Fitting a nanobody to the helical face of an HPt domain

How does a binder grip a surface that is partly greasy and partly charged? The target is an HPt domain-containing protein from an unclassified Elusimicrobiota bacterium, and its helices place leucines, tyrosines and glycines beside both acidic and basic residues. A partner must cover the nonpolar patches without stranding those charges away from water. Nothing here is measured: every structure and every outcome is a prediction.

Target sequence: MPAYKISIDRDLEDLVPAYLENRRKELPEFFALAGAGNFDQLSKAGHKLAGSGGGYGFDRLSELGRRLEELALAEDRQGLEDCLAALKDYLENLEITYS

Starting nanobody: QVQLQESGGGLVAAGGSLRLSCAASGNTSSILVSGWYRQAPGKERELVASIDQLGRTNYADSVKGRFTISRDNAKNTVYLAMASLKPEDTAVYYCAADTDGPGPNGLMREDDVDYWGQGTQVTVSS

Here is the predicted structure of the unmutated complex.
Amino acid sequence: MPAYKISIDRDLEDLVPAYLENRRKELPEFFALAGAGNFDQLSKAGHKLAGSGGGYGFDRLSELGRRLEELALAEDRQGLEDCLAALKDYLENLEITYS
Amino acid sequence: QVQLQESGGGLVAAGGSLRLSCAASGNTSSILVSGWYRQAPGKERELVASIDQLGRTNYADSVKGRFTISRDNAKNTVYLAMASLKPEDTAVYYCAADTDGPGPNGLMREDDVDYWGQGTQVTVSS
Repeated sequence: MPAYKISIDRDLEDLVPAYLENRRKELPEFFALAGAGNFDQLSKAGHKLAGSGGGYGFDRLSELGRRLEELALAEDRQGLEDCLAALKDYLENLEITYS
Repeated sequence: QVQLQESGGGLVAAGGSLRLSCAASGNTSSILVSGWYRQAPGKERELVASIDQLGRTNYADSVKGRFTISRDNAKNTVYLAMASLKPEDTAVYYCAADTDGPGPNGLMREDDVDYWGQGTQVTVSS
């Protein structure tokens, strides 16, 4: 069963699949950056994510982006691993309807 | 990865026209917004025009009514048709692409640009 049910403006339907695929393809890079301690690049990635998700209706994605940014600035490796796992769970368990 | 290659720049007299092309190759399905920036000597790079996958366009005030951005999805190519050119349009023009989507009001944000072309020179003589 999908864990996250999202209703999105039908006008955005042609953008959403590519937007999500782009975000899913970034996940391995984010995990690698966290493992390497590249907190500067992770904080920038979190900032971009926070700025884009809500515009589509993915409010949780923007929240995770802000959390990722804050944890990267704090150089909190365990927090980053937990945040990235939550991001992966969200992106992999979406059920989208268009209205 | 995406590669962007501009073409169509050159020297043109004031009042003339040029058409710039930006051919994209690689993972082109990841591109959500395409645009053109320009940078004149001694100036900051500025957004000229953008177009998203929905066909929504935005233009800098300085080029409205004179420039038109368009896209040919079959060729993975974005165009900038430039008419009524002025000496102040002289700049290096850069193709840009981003994978996040348009910002507020459909505007492309320079800090969010994921891919840049190498630039093509446009020189407008008086």

Numbering runs sequentially along each chain, rather than by an antibody scheme. Swaps are always in the binder, and each mutant is built on and compared with the current lead, initially the starting nanobody.

In CDR2, Gln53 rests on the target's Leu15. In CDR3, Asp100 forms salt bridges with the target's Arg23 and Lys48, sits near Glu26, touches Ser52 and makes a backbone hydrogen bond to Tyr56. Is Gln53→Leu/Asp100→Ser expected to enhance or reduce affinity?

Result: Expected to do neither, so the lead stands. Leu53 still meets Leu15, and Ser100 keeps only the Tyr56 bond. Losing the salt bridges may be offset by relief from Glu26 repulsion and by new packing elsewhere, on the target's Ala18 and Asp14.

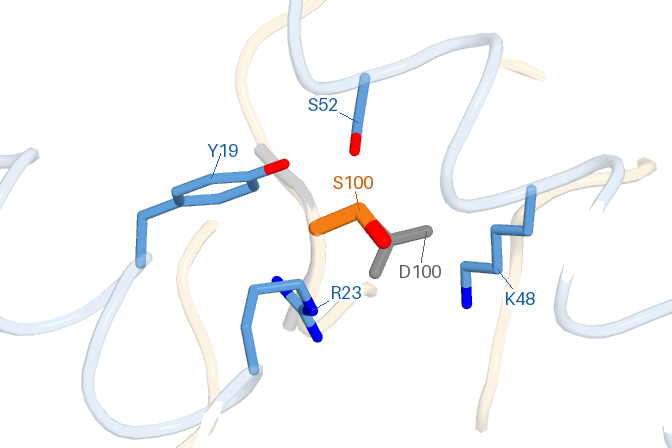
Asp100→Ser near the target's Tyr19, Arg23, Lys48 and Ser52, with the old side chain gray, the new one orange and target residues blue. These views use one predicted model apiece and draw its polar contacts as dashes; a bond that most other predictions lack is treated as absent in the text.

Leu32, in CDR1, lies against the target's Leu15 and Tyr19, and Gln53 shares Leu15 with it. Would you keep Leu32→Val/Gln53→Val or drop it?

Result: Drop it; predicted binding suffers badly. The mutant finds no reliable docking position. Short, branched valines may fail to reach the nonpolar patch, but there are no contacts to confirm that.

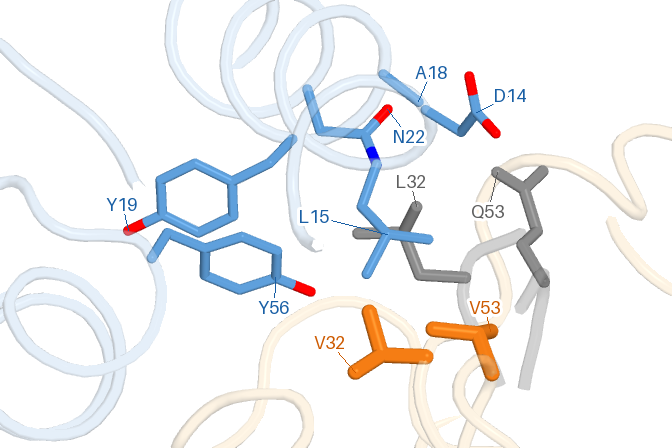
Leu32→Val/Gln53→Val near the target's Leu15, Ala18 and Tyr19.

Gln53 leans on the target's Leu15, which its CDR2 neighbor Arg56 only grazes. How does Gln53→Trp/Arg56→Val alter the interaction?

Result: The predicted interaction is greatly diminished. The placement of the binder becomes uncertain. Tryptophan may be too bulky here, though the loss of Arg56 could also matter.

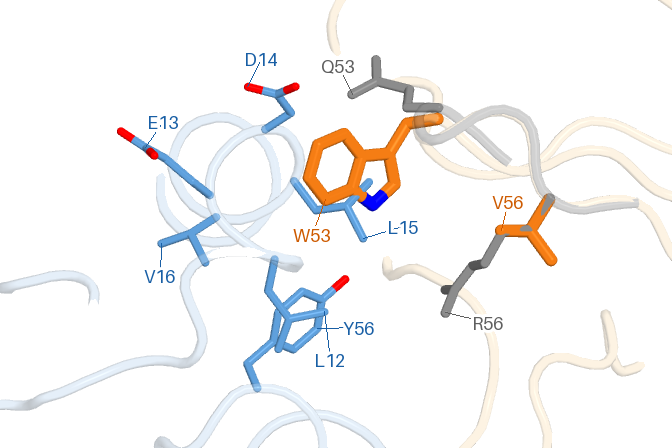
Gln53→Trp/Arg56→Val, overlaid on the lead's pose, near the target's Leu12, Asp14 and Leu15.

Asp100 pairs with the target's Arg23 and Lys48, and Asp112, further along CDR3, lies against Lys48. Does Asp100→Ser/Asp112→Tyr improve recognition of the target?

Result: Yes, predicted recognition improves, and this mutant becomes the current lead. Ser100 retains the backbone bond to Tyr56, while Tyr112 spreads over the target's His47, Lys48 and Gly51. A flat ring suits a surface where glycine leaves the helix exposed and lysine offers a hydrocarbon stem. Since the serine also appears in a neutral mutant, tyrosine is the likelier contributor, although it is not tested alone.

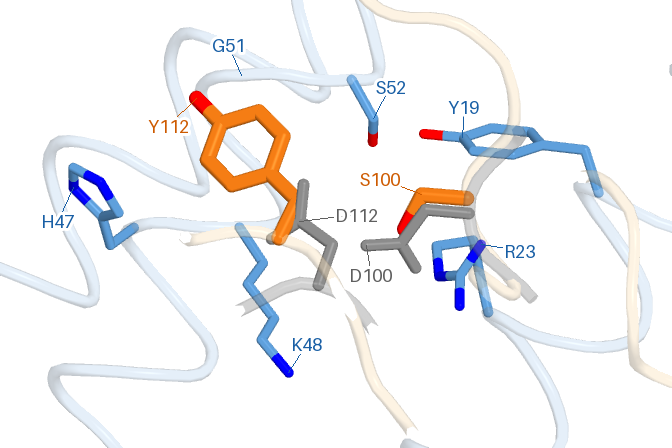
Asp100→Ser/Asp112→Tyr near the target's Arg23, His47, Lys48 and Gly51.

Gln53 still touches the target's Leu15, whereas Pro104 in CDR3 has no lasting contact. Should Gln53→Arg/Pro104→Ala bind worse than the current lead?

Result: No, it is predicted to bind better, and both swaps join the lead. Arg53 lies on Leu15, and Ala104 makes a backbone-to-backbone hydrogen bond with the target's Gly55. Ser100 gains a bond to Arg23, though Tyr112 leaves His47. Replacing proline frees a backbone NH and may let the loop settle, while arginine's long stem can cover leucine with its charge left in water. Either swap could be responsible.

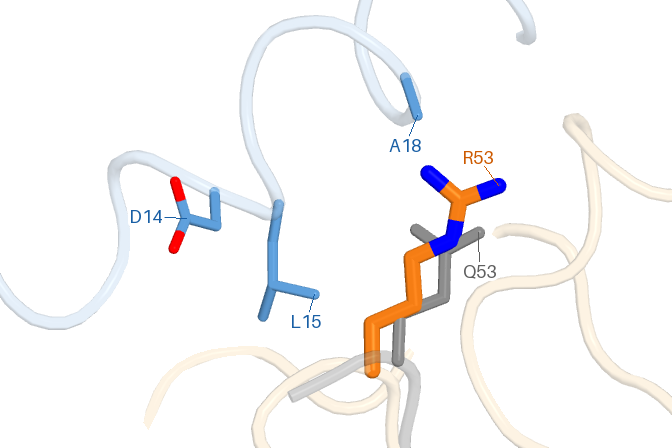
Gln53→Arg near the target's Asp14, Leu15 and Ala18.

Ser100 now hydrogen-bonds to the target's Arg23, and both it and Gly101 bond to Tyr56 through their backbones. Is Ser100→Arg/Gly101→Arg expected to enhance or reduce affinity?

Result: Expected to reduce it sharply. Arg100 reaches Glu26 for a salt bridge but crowds the positive Arg23 and Lys48, and Arg101 gives up its Tyr56 bond. The Gly55 bond goes too, as does the salt bridge from the binder's Asp114 to Lys48. Repulsion and bulk probably outweigh the new charge pair.

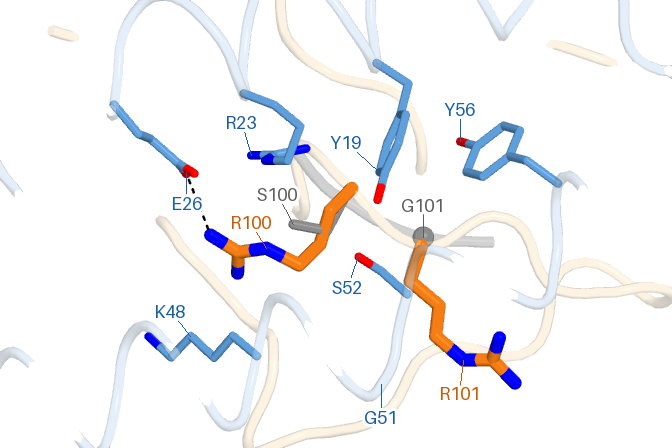
Ser100→Arg/Gly101→Arg near the target's Arg23, Glu26, Lys48 and Tyr56.

Arg53 rests on the target's Leu15. Tyr112 covers Lys48 and Gly51, and its backbone bonds to Lys48. Would you keep Arg53→Leu/Tyr112→Asp or drop it?

Result: Drop it; modelled binding suffers greatly. Leu53 maintains the Leu15 contact, but Asp112 hardly reaches Lys48, and Ser100 lets go of Arg23. A nearby opposite charge seems a poor substitute for the ring's coverage, though losing Arg53 may add to the cost.

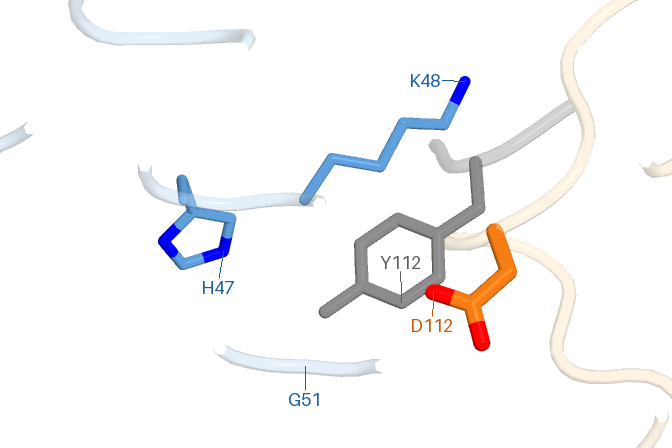
Tyr112→Asp near the target's His47, Lys48 and Gly51.

Gly101 offers its backbone to the target's Tyr56, while Tyr112 lies across Lys48 and Gly51. How does Gly101→Val/Tyr112→Ile alter the interaction?

Result: The predicted interaction is diminished. Ile112 holds Lys48 but misses Gly51. Val101 presses against Tyr19 and Tyr56, yet the loop's hydrogen bonds to Tyr56 and Gly55 vanish, along with Ser100's to Arg23. The added side chain may push the backbone off its partners.

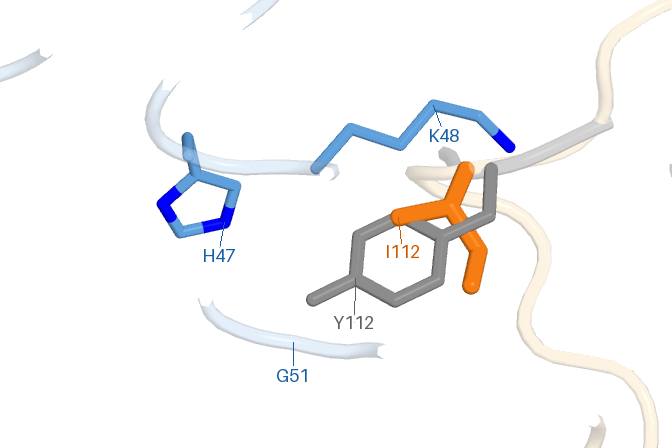
Tyr112→Ile near the target's His47, Lys48 and Gly51.

Two CDR3 residues share the target's Lys48: Tyr112 lies against it, and Asp114 forms a salt bridge with it. Does Tyr112→Asn/Asp114→Ser improve recognition?

Result: No, predicted recognition worsens markedly. Both small polar replacements merely brush Lys48, and hydrogen bonds to Arg23 and Gly55 are lost. Releasing the lysine's stem and charge together probably loosens the whole loop.

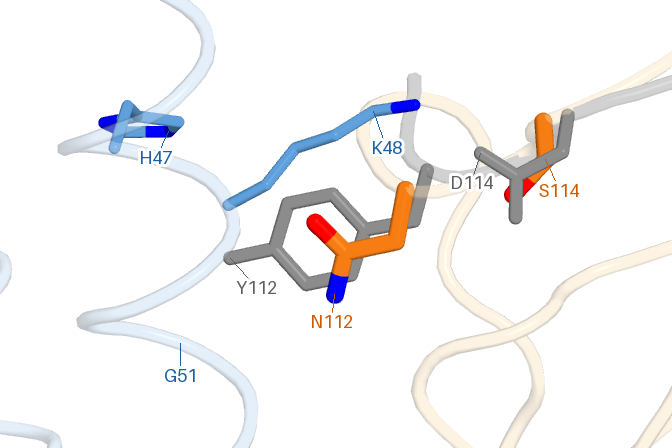
Tyr112→Asn/Asp114→Ser near the target's His47, Lys48 and Gly51.

Gly101 bonds to the target's Tyr56, and Gly103, also in CDR3, skims Leu12, Gly55 and Tyr56. Should Gly101→Ala/Gly103→Asp bind worse than the current lead?

Result: Yes, it is predicted to bind worse. Ala101 touches Tyr56 without the hydrogen bond, Asp103 finds no stable partner, and the bonds from Ser100 to Arg23 and Ala104 to Gly55 disappear. Glycine allows backbone angles and close approaches that this stretch may need.

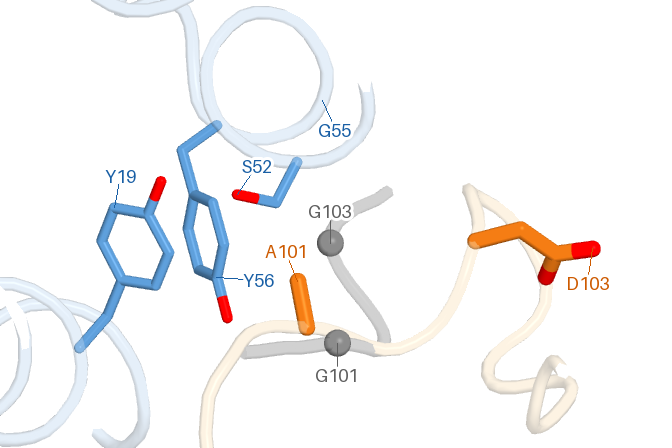
Gly101→Ala/Gly103→Asp near the target's Tyr19, Gly55 and Tyr56.

Ser100 bonds to the target's Arg23 and Tyr56, while Asp114 balances the charge of Lys48. Is Ser100→Asn/Asp114→Trp expected to enhance or reduce affinity?

Result: Expected to reduce it substantially. Asn100 preserves both bonds and adds one to the backbone of Lys48. Trp114 lies against that lysine but cannot offset its charge, and the Gly55 bond is lost. The missing salt bridge is the likelier culprit, though asparagine is not cleared.

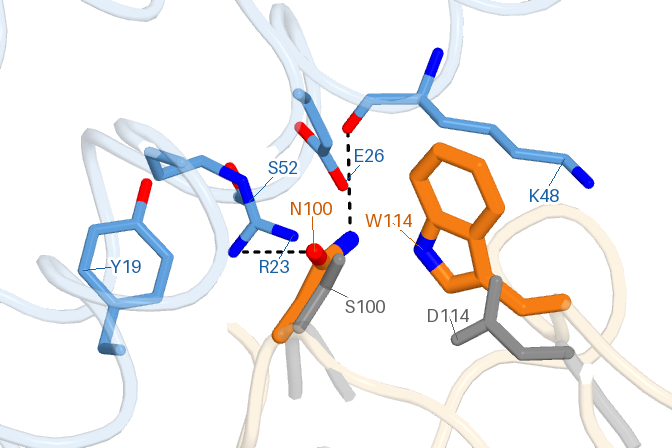
Ser100→Asn/Asp114→Trp near the target's Arg23, Lys48 and Ser52.

Ser29, in CDR1, scarcely meets the target's Ala18, whereas Tyr112 covers Lys48 and Gly51. Would you keep Ser29→Phe/Tyr112→Val or drop it?

Result: Drop it; computed binding suffers. Phe29 settles on Ala18, but Val112 reaches only Lys48, without the backbone bond. Ser100 and Ala104 lose their bonds to Arg23 and Gly55. As with isoleucine, a branched hydrocarbon seems unable to stand in for the ring.

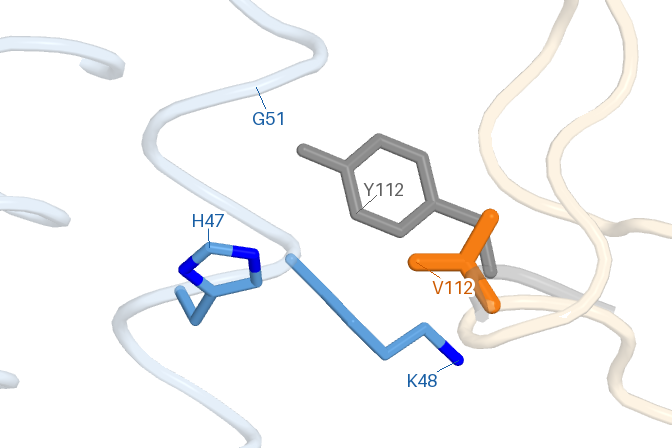
Tyr112→Val near the target's His47, Lys48 and Gly51.

The backbone of Ser30 in CDR1 bonds to the target's Asn22, and that of Ala104 to Gly55. How does Ser30→Thr/Ala104→Val alter the interaction?

Result: The predicted interaction is diminished. Thr30 keeps its bond and adds packing on Asn22, while Val104 only skims Leu12 and Gly55. Valine has a backbone NH just as alanine does, so its branching may be what prevents the Gly55 bond.

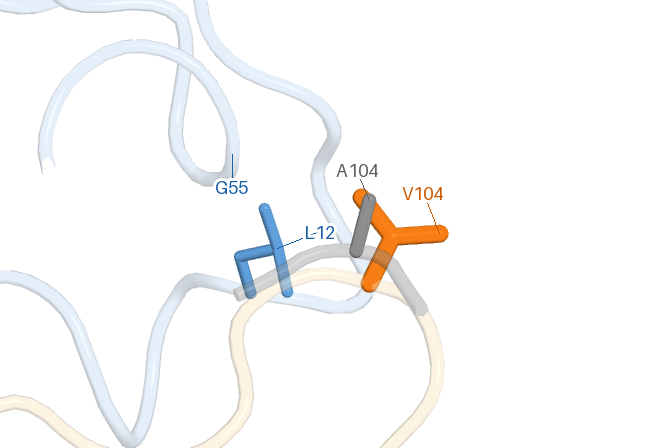
Ala104→Val near the target's Leu12 and Gly55.

Ser100 bonds to the target's Arg23 and Tyr56, and Gly103 passes lightly over Leu12, Gly55 and Tyr56. Does Ser100→Gly/Gly103→Trp improve recognition?

Result: No, predicted recognition worsens. Gly100 retains the backbone bond but has no hydroxyl for Arg23. Trp103 lands on Gly51 and Ser52, and Ala104 parts from Gly55. The new packing apparently fails to repay the lost hydrogen bonds.

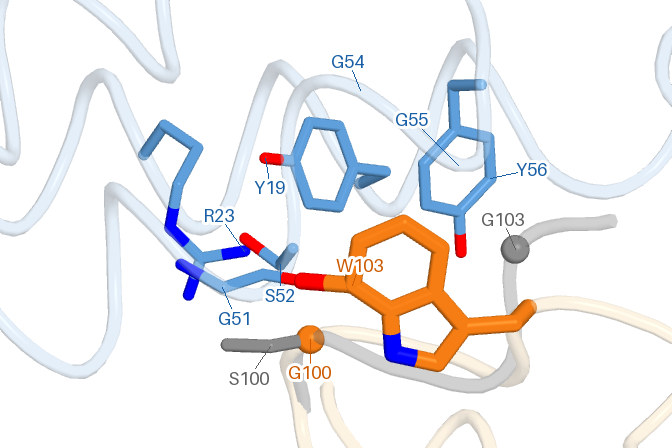
Ser100→Gly/Gly103→Trp near the target's Arg23, Gly51, Ser52 and Gly55.

Ser29 lies just within reach of the target's Ala18. Thr99, in CDR3, bonds to Asn22 and Arg23 through its backbone and to Arg23 through its side chain. Should Ser29→Thr/Thr99→Tyr bind worse than the current lead?

Result: Yes, worse, according to the prediction. Thr29 makes no persistent contact, Tyr99 keeps only the Asn22 bond, and Ser100 also releases Arg23. Tyrosine's hydroxyl probably sits too far out to do threonine's job.

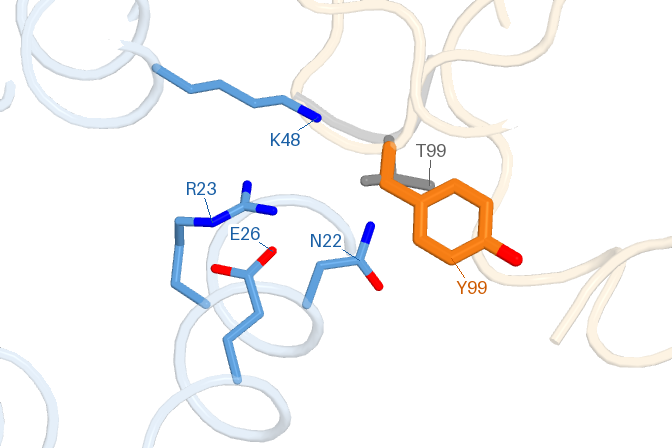
Thr99→Tyr near the target's Asn22, Arg23 and Glu26.

Leu54, in CDR2, nestles against the target's Leu15, and Gly103 hovers by Leu12, Gly55 and Tyr56. Is Leu54→Asp/Gly103→Leu expected to enhance or reduce affinity?

Result: Expected to reduce it. Asp54 abandons Leu15 and brings a negative charge close to the target's Asp14, which is likely to repel it. Leu103 only grazes Gly51, and the Gly55 bond is lost, as in every mutant with a side chain at 103.

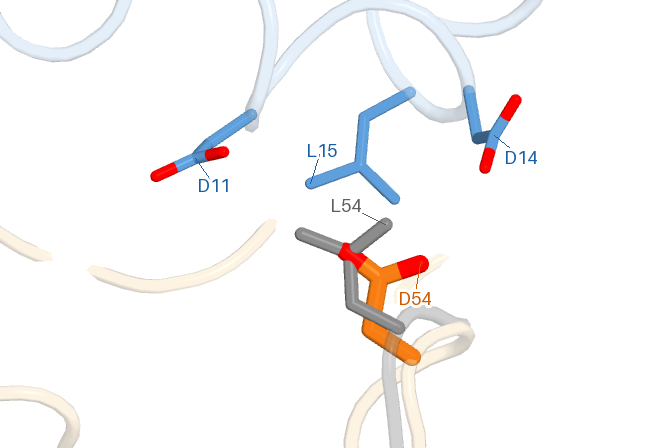
Leu54→Asp near the target's Asp11, Asp14 and Leu15.

Ser29 makes only glancing contact with the target's Ala18, and Tyr112 spans Lys48 and Gly51. Would you keep Ser29→Tyr/Tyr112→Arg or drop it?

Result: Drop it; predicted binding suffers. Tyr29 rests on Ala18. Arg112 runs along Lys48 and bonds to the backbone of Gly51, but loses its own backbone bond to Lys48, while Ser100 leaves Arg23. Arginine has the reach, yet it may cover this flat patch less well than tyrosine.

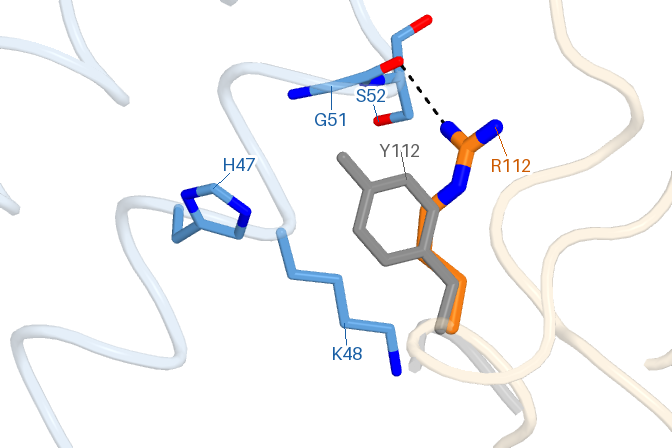
Tyr112→Arg near the target's His47, Lys48, Gly51 and Ser52.

Ser100 holds the target's Arg23 and Tyr56, and nearby Pro102 sits on Leu15. How does Ser100→Lys/Pro102→Ile alter the interaction?

Result: The predicted interaction is severely diminished. No dependable pose emerges, so contacts cannot explain it. Lysine at 100, like arginine, would plausibly be repelled by Arg23 and Lys48, and removing proline may also change the loop's shape.

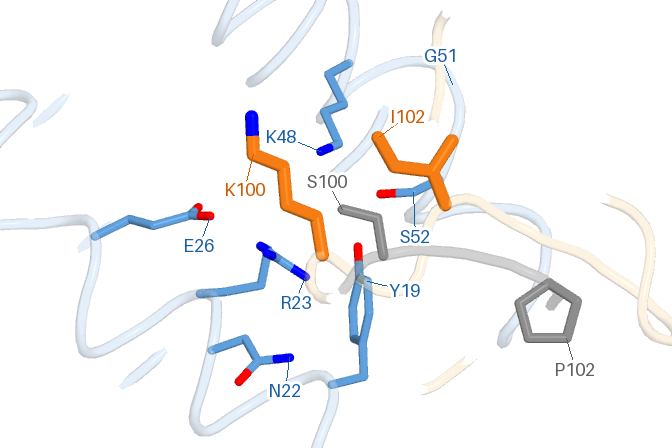
Ser100→Lys/Pro102→Ile, overlaid on the lead's pose, near the target's Arg23, Glu26 and Lys48.

Leu54 presses on the target's Leu15, which the binder's Arg56 just brushes. Does Leu54→Thr/Arg56→Val improve recognition?

Result: No, modelled recognition worsens. Thr54 still touches Leu15, but Val56 has no regular partner, Arg53 slips off Leu15, and Ala104 loses Gly55. Shorter side chains probably leave the target's leucine less well covered.

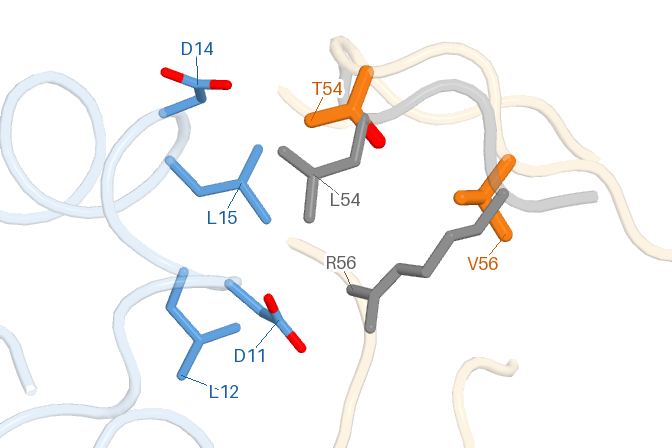
Leu54→Thr/Arg56→Val near the target's Leu12, Asp14 and Leu15.

The best design overall is therefore the one carrying Gln53→Arg/Asp100→Ser/Pro104→Ala/Asp112→Tyr. It is predicted to bind far better than the starting nanobody, with moderate confidence in the modelled interface.

Final nanobody: QVQLQESGGGLVAAGGSLRLSCAASGNTSSILVSGWYRQAPGKERELVASIDRLGRTNYADSVKGRFTISRDNAKNTVYLAMASLKPEDTAVYYCAADTSGPGANGLMREDYVDYWGQGTQVTVSS

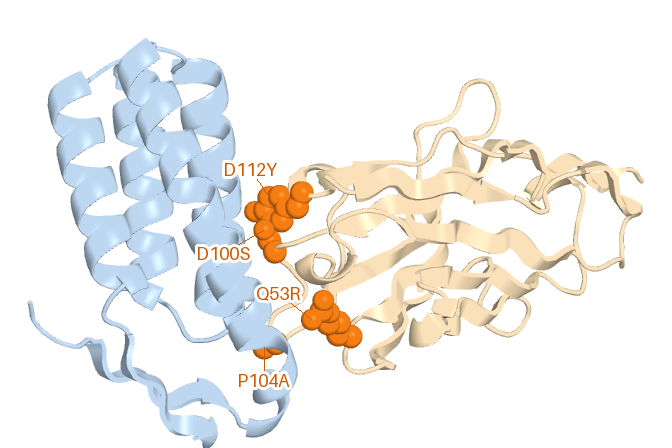
The whole final complex, with the target pale blue, the binder pale orange and the side chains that differ from the start as orange spheres.

What, then, does this target want? Because swaps come in pairs, preferences at single positions remain inferences. Over the target's Leu15 and Tyr19, the predictions favor nonpolar cover from the binder's Leu32, Leu54, Pro102 and the stem of Arg53. At the target's Asn22 and Arg23, they favor the backbone of Ser30 and compact hydroxyl-bearing residues at 99 and 100. They favor glycines at 101 and 103 and alanine at 104, letting the CDR3 backbone approach the target's Gly55 and Tyr56. Around the target's Lys48, they favor tyrosine at 112 to cover its stem and Gly51, and aspartate at 114 to meet its charge.

The predictions argue against positive charge at binder position 100, an acid at 54, shortening the side chains around the target's Leu15, and adding bulk at 99, 101, 103 or 104. Extra packing seems a poor trade here whenever it costs CDR3 its hydrogen bonds or its hold on the target's Lys48.